User: The target is a C2H2-type domain-containing protein from Sulfolobales.

Target sequence: MKPVDIKSLVNYVSLKILGGGDYLLNALEEYLVKGEGPAIVAHKYNISKHQLRGYAQRIIEKSGSEIRAKKVIPILQYLAEGIEPIVERNDNGVYTCKLCNTVVAREDTEEHVRKYHKDQLSLAIKKMMERLEEYKAKREKALVVTAS

Starting minibinder: QEEEASSLSEKAFLEMMSYYGSIVEKELGRPLSAEELRRRFLEFLDELVREAAEEAAEKAKKQ

The predicted pose of the binder on its target:
Amino acid sequence: MKPVDIKSLVNYVSLKILGGGDYLLNALEEYLVKGEGPAIVAHKYNISKHQLRGYAQRIIEKSGSEIRAKKVIPILQYLAEGIEPIVERNDNGVYTCKLCNTVVAREDTEEHVRKYHKDQLSLAIKKMMERLEEYKAKREKALVVTAS
Amino acid sequence: QEEEASSLSEKAFLEMMSYYGSIVEKELGRPLSAEELRRRFLEFLDELVREAAEEAAEKAKKQ
């Protein structure tokens, strides 16, 4: 049995969102958790089926199995709540980094974040991990109070 | 004044637990009580936190 690599998942999700992929977890929820067809989901989020299946494969690999990926996706959605893209695509299809005010090629958006905004990436990762620990601790405290 | 983010977070927690429960019920082939669902969900969250802590400790030892 393979454990969930939650830190790798958080790192992957944070990087994707900051690089302009704020649709990632919603698309994966529809595809993997709700079982919607890949063509329908890819069309809805204006990505290729190849991109969608690749995202799914990465989440499954880091989760250890498709079953565990399904279980972790809603948790990742909660952990990522409030994380905003640094790189955004405007109506003309141009990707711009909001922190640098520079144009970034579509294929370079994540590398741009990784190279030039490592502090923001680390902060997003830290926030997601802190939310996981905080939420677990809140529920454990409630259980202990009830048991005593 | 309560925090709306806190209220939204609780709704998100219930939604997460509901999704988790449907997957586990399918895996087990039987329904779960509310108490068992909550227990299993919290155990899964604990697993996630524990795995992260164990990975960090391992990397610190190798450095």
């Amino acid at each position: 049995m393979k454990p969930v690599d939650i830190k790798s998942l958080v790192n992957y999700v944070s990087l994707k969102i900051l690089g302009g992929g704020d649709y990632l977890l919603n698309a994966l929820e529809e595809y993997l958790v709700k079982g919607e067809g890949p063509a329908i989901v890819a069309h809805k989020y204006n990505i290729s089926k190849h991109q969608l299946r690749g995202y799914a494969q990465r989440i499954i690999e880091k989760s250890g199995s498709e079953i565990r990926a399904k279980k972790v996706i809603p948790i990742l959605q909660y952990l990522a709540e409030g994380i905003e893209p640094i790189v955004e695509r405007n109506d003309n299809g141009v990707y711009t980094c909001k922190l640098c005010n520079t144009v970034v090629a579509r294929e370079d958006t994540e590398e741009h974040v990784r190279k030039y905004h490592k502090d923001q990436l680390s902060l997003a990762i830290k926030k997601m991990m802190e939310r996981l620990e905080e939420y677990k601790a809140k529920r454990e405290k409630a259980l202990v109070v009830t048991a005593s | 004044q309560e925090e709306e983010a806190s209220s939204l977070s609780e709704k998100a927690f219930l939604e997460m637990m509901s999704y988790y429960g449907s997957i586990v019920e399918k895996e087990l082939g039987r329904p779960l009580s509310a108490e068992e669902l909550r227990r299993r969900f919290l155990e899964f969250l604990d697993e996630l936190v524990r795995e992260a802590a164990e990975e960090a400790a391992e990397k610190a030892k190798k450095q």

All structures and binding outcomes here are computed, not measured.

Does the binder's L45I mutant still hold onto the target as well as before?

Reply: Yes, just as well, by prediction. Like leucine, Ile45 in the binder's second helix rests against target Ile75 and Tyr135, so either hydrophobic shape seems to fit, although binder Phe41 loses touch with Ile75. The starting design is kept.

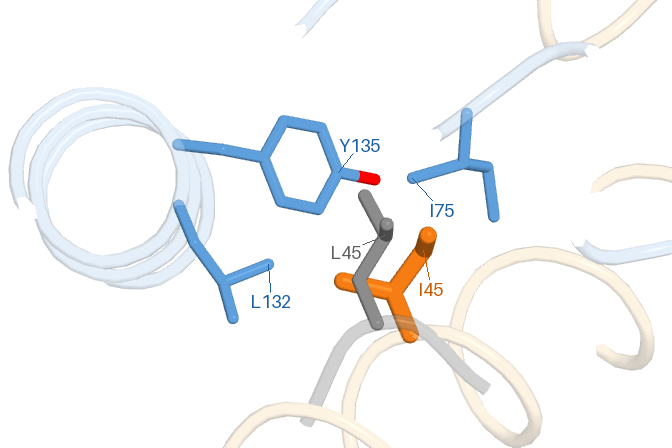
L45I beside target Ile75, Leu132 and Tyr135, with the old side chain gray, the new one orange and target residues blue. Each close-up shows one of several predicted models, with close polar atoms joined by dashes; some don't hold up in repeat predictions, and the text doesn't count them.

User: Is binding preserved with A12L and F44Y?

Reply: No, predicted binding is reduced. Binder Ala12, in the first helix, originally meets target Tyr78, while binder Phe44 nestles among target Val4, Lys71, Val72 and Ile75. The mutant cannot be placed reliably. A hydroxyl may suit that largely nonpolar patch poorly, or leucine may crowd Tyr78.

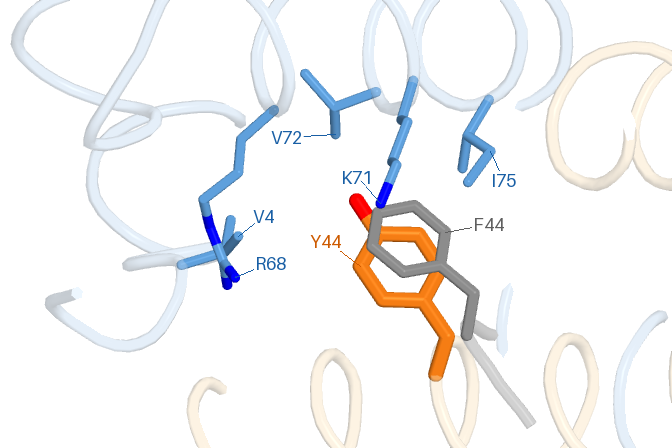
F44Y with target Val4, Lys71, Val72 and Ile75.

User: Would D46E make the binder better?

Reply: Probably not; predicted binding looks unchanged. Binder Asp46 has no steady partner, whereas the longer glutamate forms a salt bridge with target Lys136. It also approaches target Glu140, and repulsion may cancel the gain. Asp46 stays.

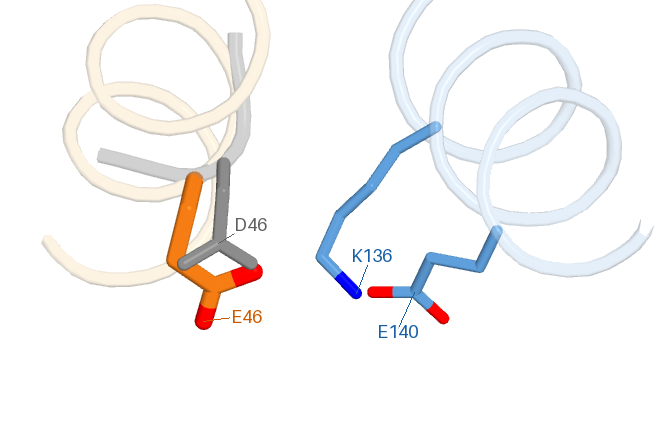
D46E with target Lys136 and Glu140.

User: Would I23W with R38D bind any differently?

Reply: Yes, more weakly in the prediction. Binder Ile23 lies against target Lys70 and Lys71, while binder Arg38 makes no lasting contact. The mutant's position is uncertain; tryptophan's bulk or the charge reversal could be responsible.

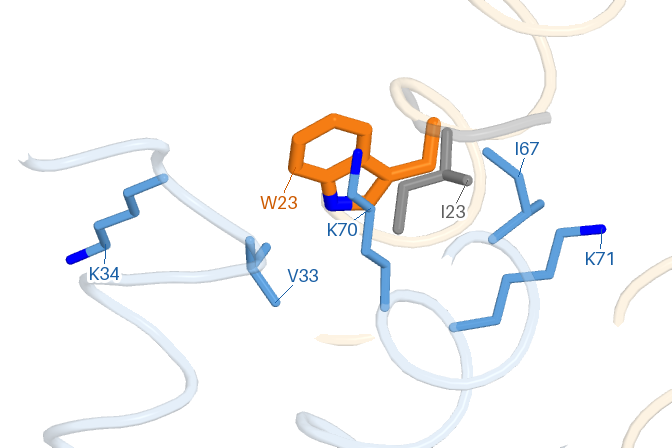
I23W laid onto the earlier design's pose, with target Val33, Lys70 and Lys71.

User: Do S9R and E47R together tend to improve or spoil binding?

Reply: They are predicted to spoil it. Binder Ser9 only grazes target Tyr78, but binder Glu47 pairs with target Arg68. No dependable arrangement emerges for the mutant. Putting a positive charge opposite Arg68 is a plausible cause, though S9R may contribute.

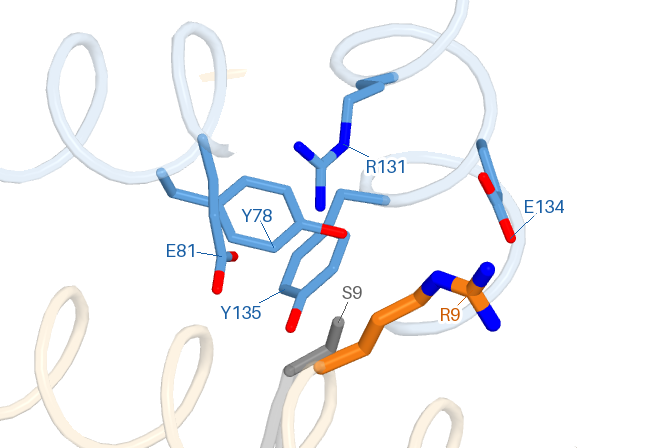
S9R with target Tyr78, Glu81 and Arg131.

User: With E27D and F44Q, does the binder hold on as well as before?

Reply: No, it is expected to hold on less well, and its new contacts are unclear. Binder Glu27 forms a salt bridge with target Lys71, which the shorter aspartate may struggle to reach. Glutamine also replaces the ring of binder Phe44 with a polar group in mostly hydrophobic surroundings.

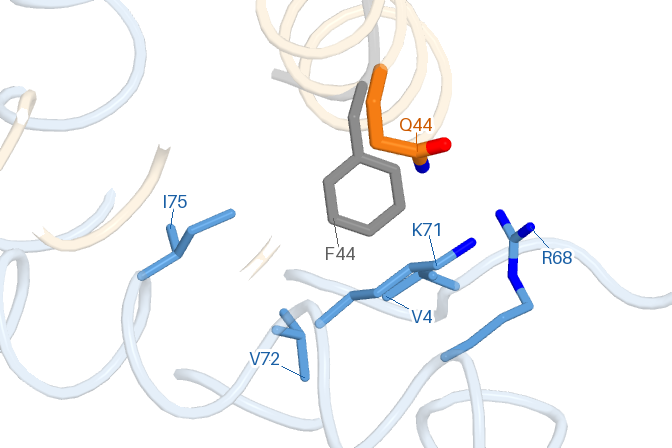
F44Q overlaid on the earlier design's pose, with target Val4, Lys71, Val72 and Ile75.

User: Is binding preserved in the mutant with S9L and L48Y?

Reply: No, computed binding is reduced. Binder Ser9 is peripheral, but binder Leu48 sits against target Val4, Ile6 and Ile75. Tyrosine may be too large or polar there, though the mutant has no trustworthy placement to confirm this.

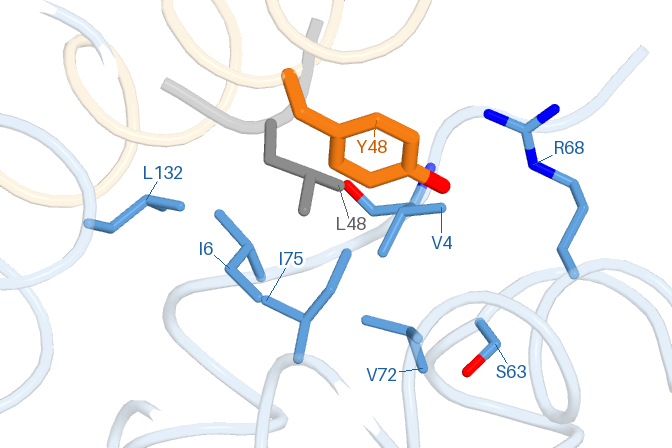
L48Y laid onto the earlier design's pose, with target Val4, Ile6 and Ile75.

User: Would F13H make the binder better?

Reply: Probably, yes, and by a large predicted margin. Binder Phe13 simply leans on target Tyr135. Histidine keeps that contact, hydrogen-bonds to the tyrosine and reaches target Arg139, suggesting that this site rewards a ring with polar atoms. On the second helix, binder Phe41, Leu42 and Leu45 gain contacts with target Tyr135, Glu140 and Lys136, respectively. This becomes the best design so far.

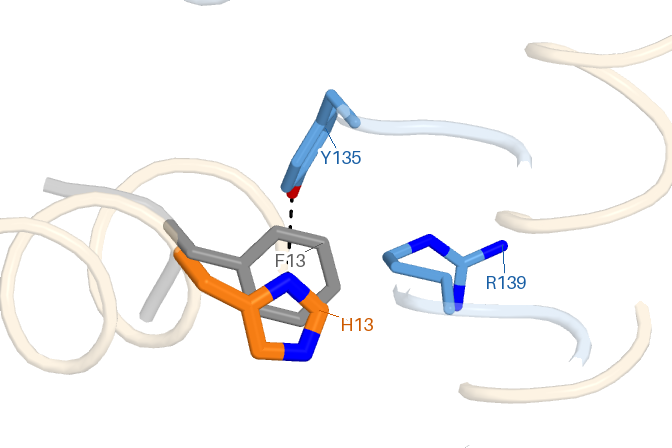
F13H with target Tyr135 and Arg139.

User: Would adding L8V and E55Q change binding from the best design so far?

Reply: Yes, it is predicted to be stronger. Binder position 8 has no steady contact with either side chain. Binder Glu55 sits near the similarly charged target Asp5, and glutamine replaces that pairing with a hydrogen bond. This is the likelier explanation, although neither substitution is tested alone. Both are carried forward.

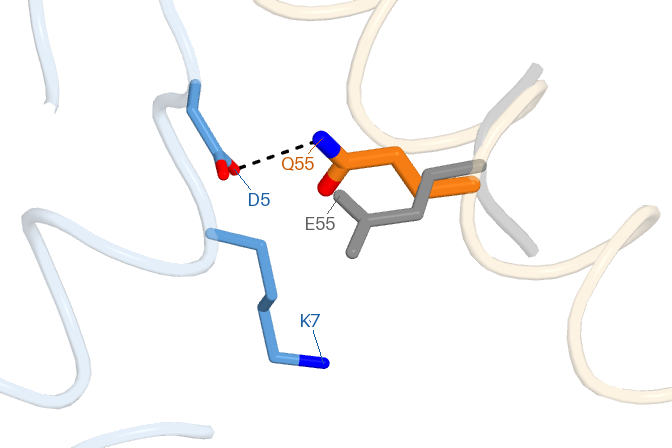
E55Q with target Asp5 and Lys7.

User: Do H13I, I23D and L45Q tend to improve or spoil binding?

Reply: They spoil predicted binding badly, leaving no reliable bound arrangement. Isoleucine cannot make the hydrogen bonds that binder His13 now forms with target Tyr135 and Arg139. Polar groups also replace binder Ile23, against target Lys70 and Lys71, and binder Leu45, against target Tyr135, Lys136 and Arg139. Any of these could matter.

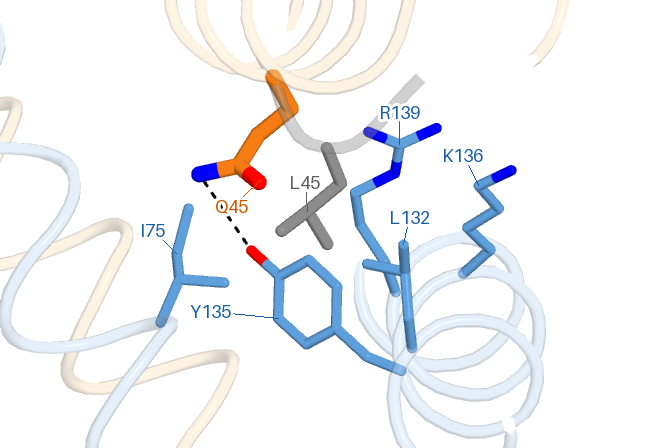
L45Q with target Tyr135, Lys136 and Arg139.

User: Does the mutant with L45M and A53R hold on as well as the best design so far?

Reply: No, it is modelled to hold on less well. Binder Met45 keeps target Tyr135 but trades Lys136 and Arg139 for Ile75. Binder Arg53 forms a salt bridge with target Glu133, where alanine had no steady contact.

Elsewhere, binder Glu51 gains target Ile6, and binder Gln55 hydrogen-bonds to the backbone of target Lys7. However, binder Ser9 loses a hydrogen bond to target Tyr78, and binder Val49 leaves Glu133. These mixed changes do not clearly explain the decline, and neither substitution is kept.

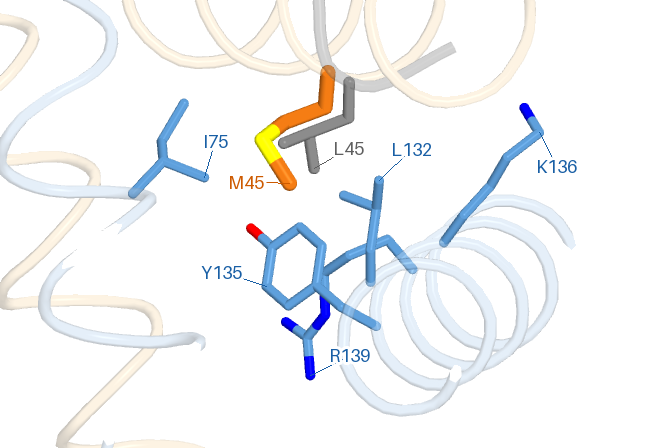
L45M with target Ile75, Tyr135, Lys136 and Arg139.

User: Is binding preserved with Y20F, E27N and E51R?

Reply: No, predicted binding falls sharply. Binder Tyr20 and Glu27 both engage target Lys71, with Glu27 also touching target Ile67, while binder Glu51 rests on target Pro3. The mutant's contacts cannot be assigned with confidence. Losing the salt bridge to Lys71 may hurt, as may the missing hydroxyl or reversed charge.

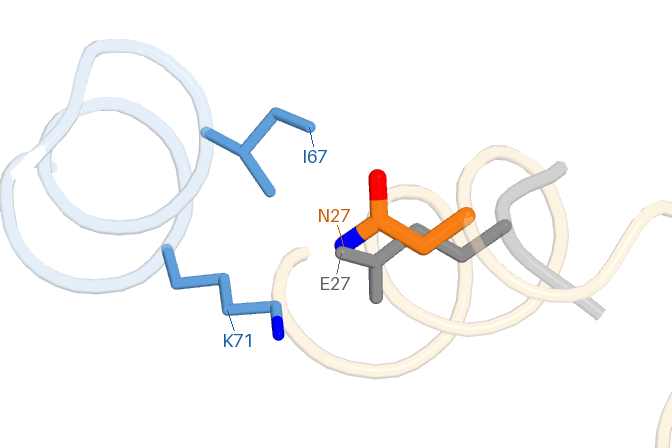
E27N overlaid on the earlier design's pose, with target Ile67 and Lys71.

User: Would E10Q, I23Q and R38M make the binder better?

Reply: Probably not; the prediction looks worse. Neutralizing binder Glu10 removes its salt bridge with target Arg139. Binder Gln23 still meets target Lys70 and Lys71, but may suit their hydrocarbon stems less well than isoleucine. Binder position 38 merely brushes the target, at Leu143 before and Arg139 after. The individual effects cannot be separated.

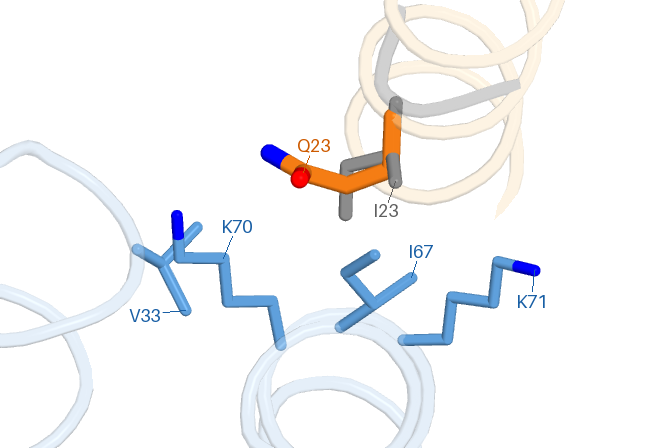
I23Q with target Val33, Ile67, Lys70 and Lys71.

User: Would Y19K, L42D and A53R leave it binding any differently?

Reply: Yes, more strongly, by prediction. Binder Tyr19 lies against target Val33 and Pro74; lysine keeps Pro74, forms a salt bridge with target Glu29 and hydrogen-bonds to target Gln77. Binder Asp42 exchanges leucine's packing against target Arg139, Glu140 and Leu143 for a salt bridge to Arg139. Binder Arg53 again pairs with target Glu133.

Binder Ile23 also gains target Val33, and binder Gln55 the backbone of target Lys7. Together, these gains seem to outweigh the polar links lost from binder Ser9 to target Tyr78 and from binder Glu10 and His13 to Arg139. All three substitutions are carried forward.

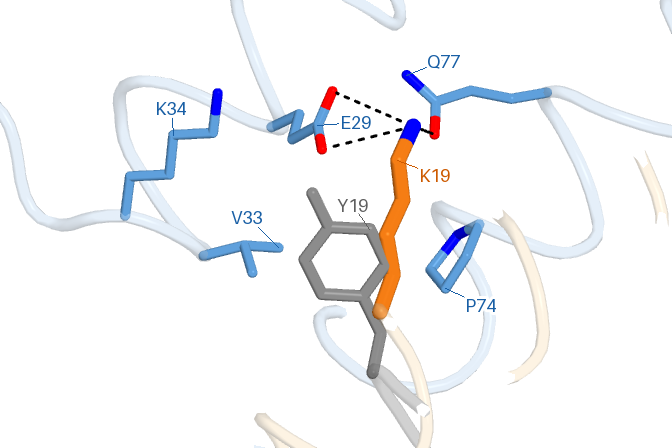
Y19K with target Glu29, Val33, Pro74 and Gln77.

User: Does I23V tend to improve or spoil binding?

Reply: It seems to do neither in the prediction. Binder Val23 retains target Lys70 and Lys71 but no longer reaches Val33 or Pro74, which suggests those extra contacts are dispensable. Ile23 stays.

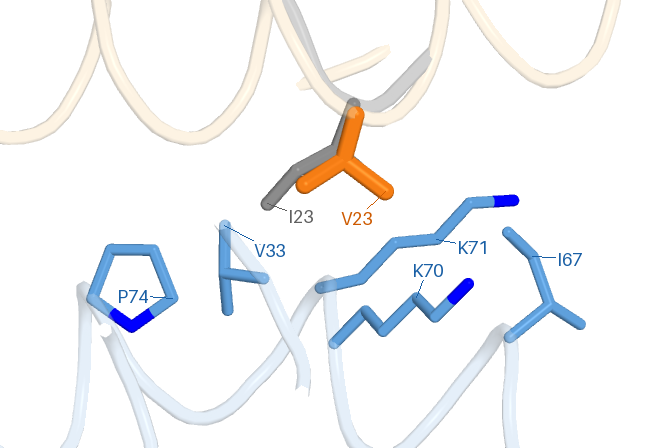
I23V with target Val33, Lys70, Lys71 and Pro74.

User: With K19Q, F44Y and K59R, does the binder still hold on as well?

Reply: No, its predicted hold is far weaker. Binder Gln19 keeps target Pro74 but loses Glu29 and Gln77. Binder Tyr44 retains target Lys71 but loses Val4, Val72 and Ile75, while binder position 59 remains positive beside target Lys7. Neighboring contacts shift too, with binder Leu48 leaving target Val72. Lost charge pairing and poorer hydrophobic packing could both contribute.

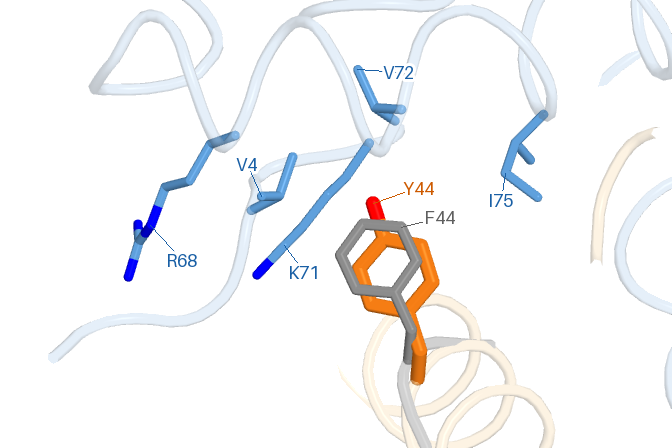
F44Y with target Val4, Arg68, Lys71, Val72 and Ile75.

User: Is binding preserved with S6G and M16A?

Reply: Preserved and improved, according to the prediction. Binder position 6 has no steady contact before or after. Binder Met16 touches target Pro74, Ile75, Tyr78 and Tyr135, whereas alanine touches only Pro74. Meanwhile, binder His13 regains its hydrogen bond to target Arg139, and binder Asp42 settles against that arginine. A smaller side chain may let other residues seat better, but the contacts do not establish the cause. Both substitutions are kept.

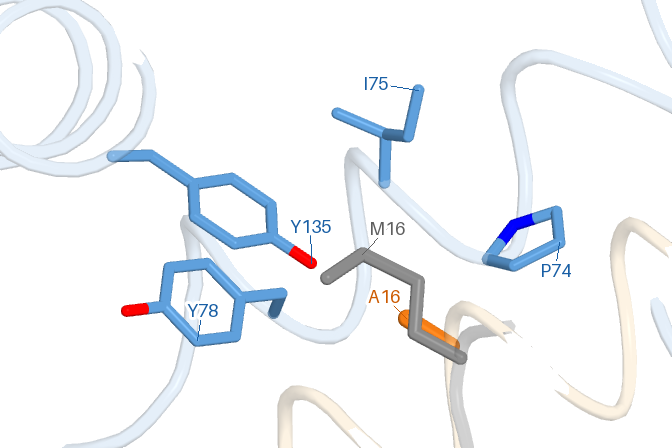
M16A with target Pro74, Ile75, Tyr78 and Tyr135.

User: Which design is best overall?

Reply: The one carrying S6G, L8V, F13H, M16A, Y19K, L42D, A53R and E55Q. It is predicted to bind far better than the starting design, with a confidently modelled interface.

Final sequence: QEEEAGSVSEKAHLEAMSKYGSIVEKELGRPLSAEELRRRFDEFLDELVREAREQAAEKAKKQ

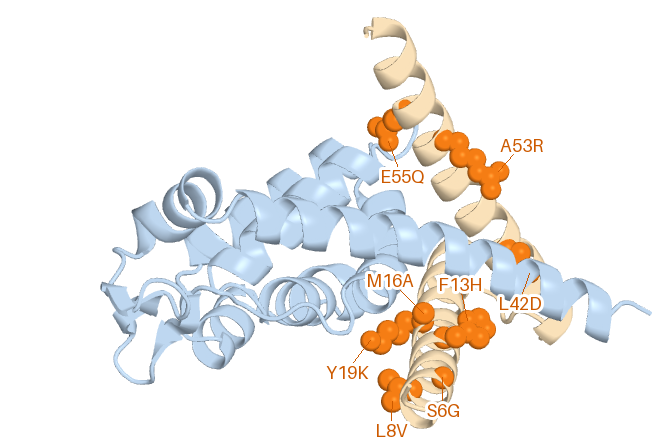
The whole final complex, with the target pale blue, the binder pale orange and side chains that differ from the start as orange spheres.

User: What does this target want from a binder?

Reply: The predictions favor a hydrophobic center, with binder Phe44 and Leu48 against target Val4, Val72 and Ile75, and binder Phe41 and Leu45 against target Tyr135. Isoleucine also serves at position 45 in the starting design. Binder position 23 suits isoleucine or valine beside target Lys70 and Lys71. The clearest single preference is histidine at binder position 13, offering both packing and hydrogen bonds to target Tyr135 and Arg139.

Around that center, they favor complementary charges: binder Lys19, Glu27, Asp42, Glu47 and Arg53 face target Glu29, Lys71, Arg139, Arg68 and Glu133, respectively. The favored design also has a small Ala16, and a neutral Gln55 beside target Asp5.

They argue against tyrosine or glutamine at binder position 44, tyrosine at 48, bulky or polar residues at 23, and disturbing the salt bridges at 19, 27 and 47. These warnings, like most of the gains, come from combined substitutions, so each position's share remains an inference.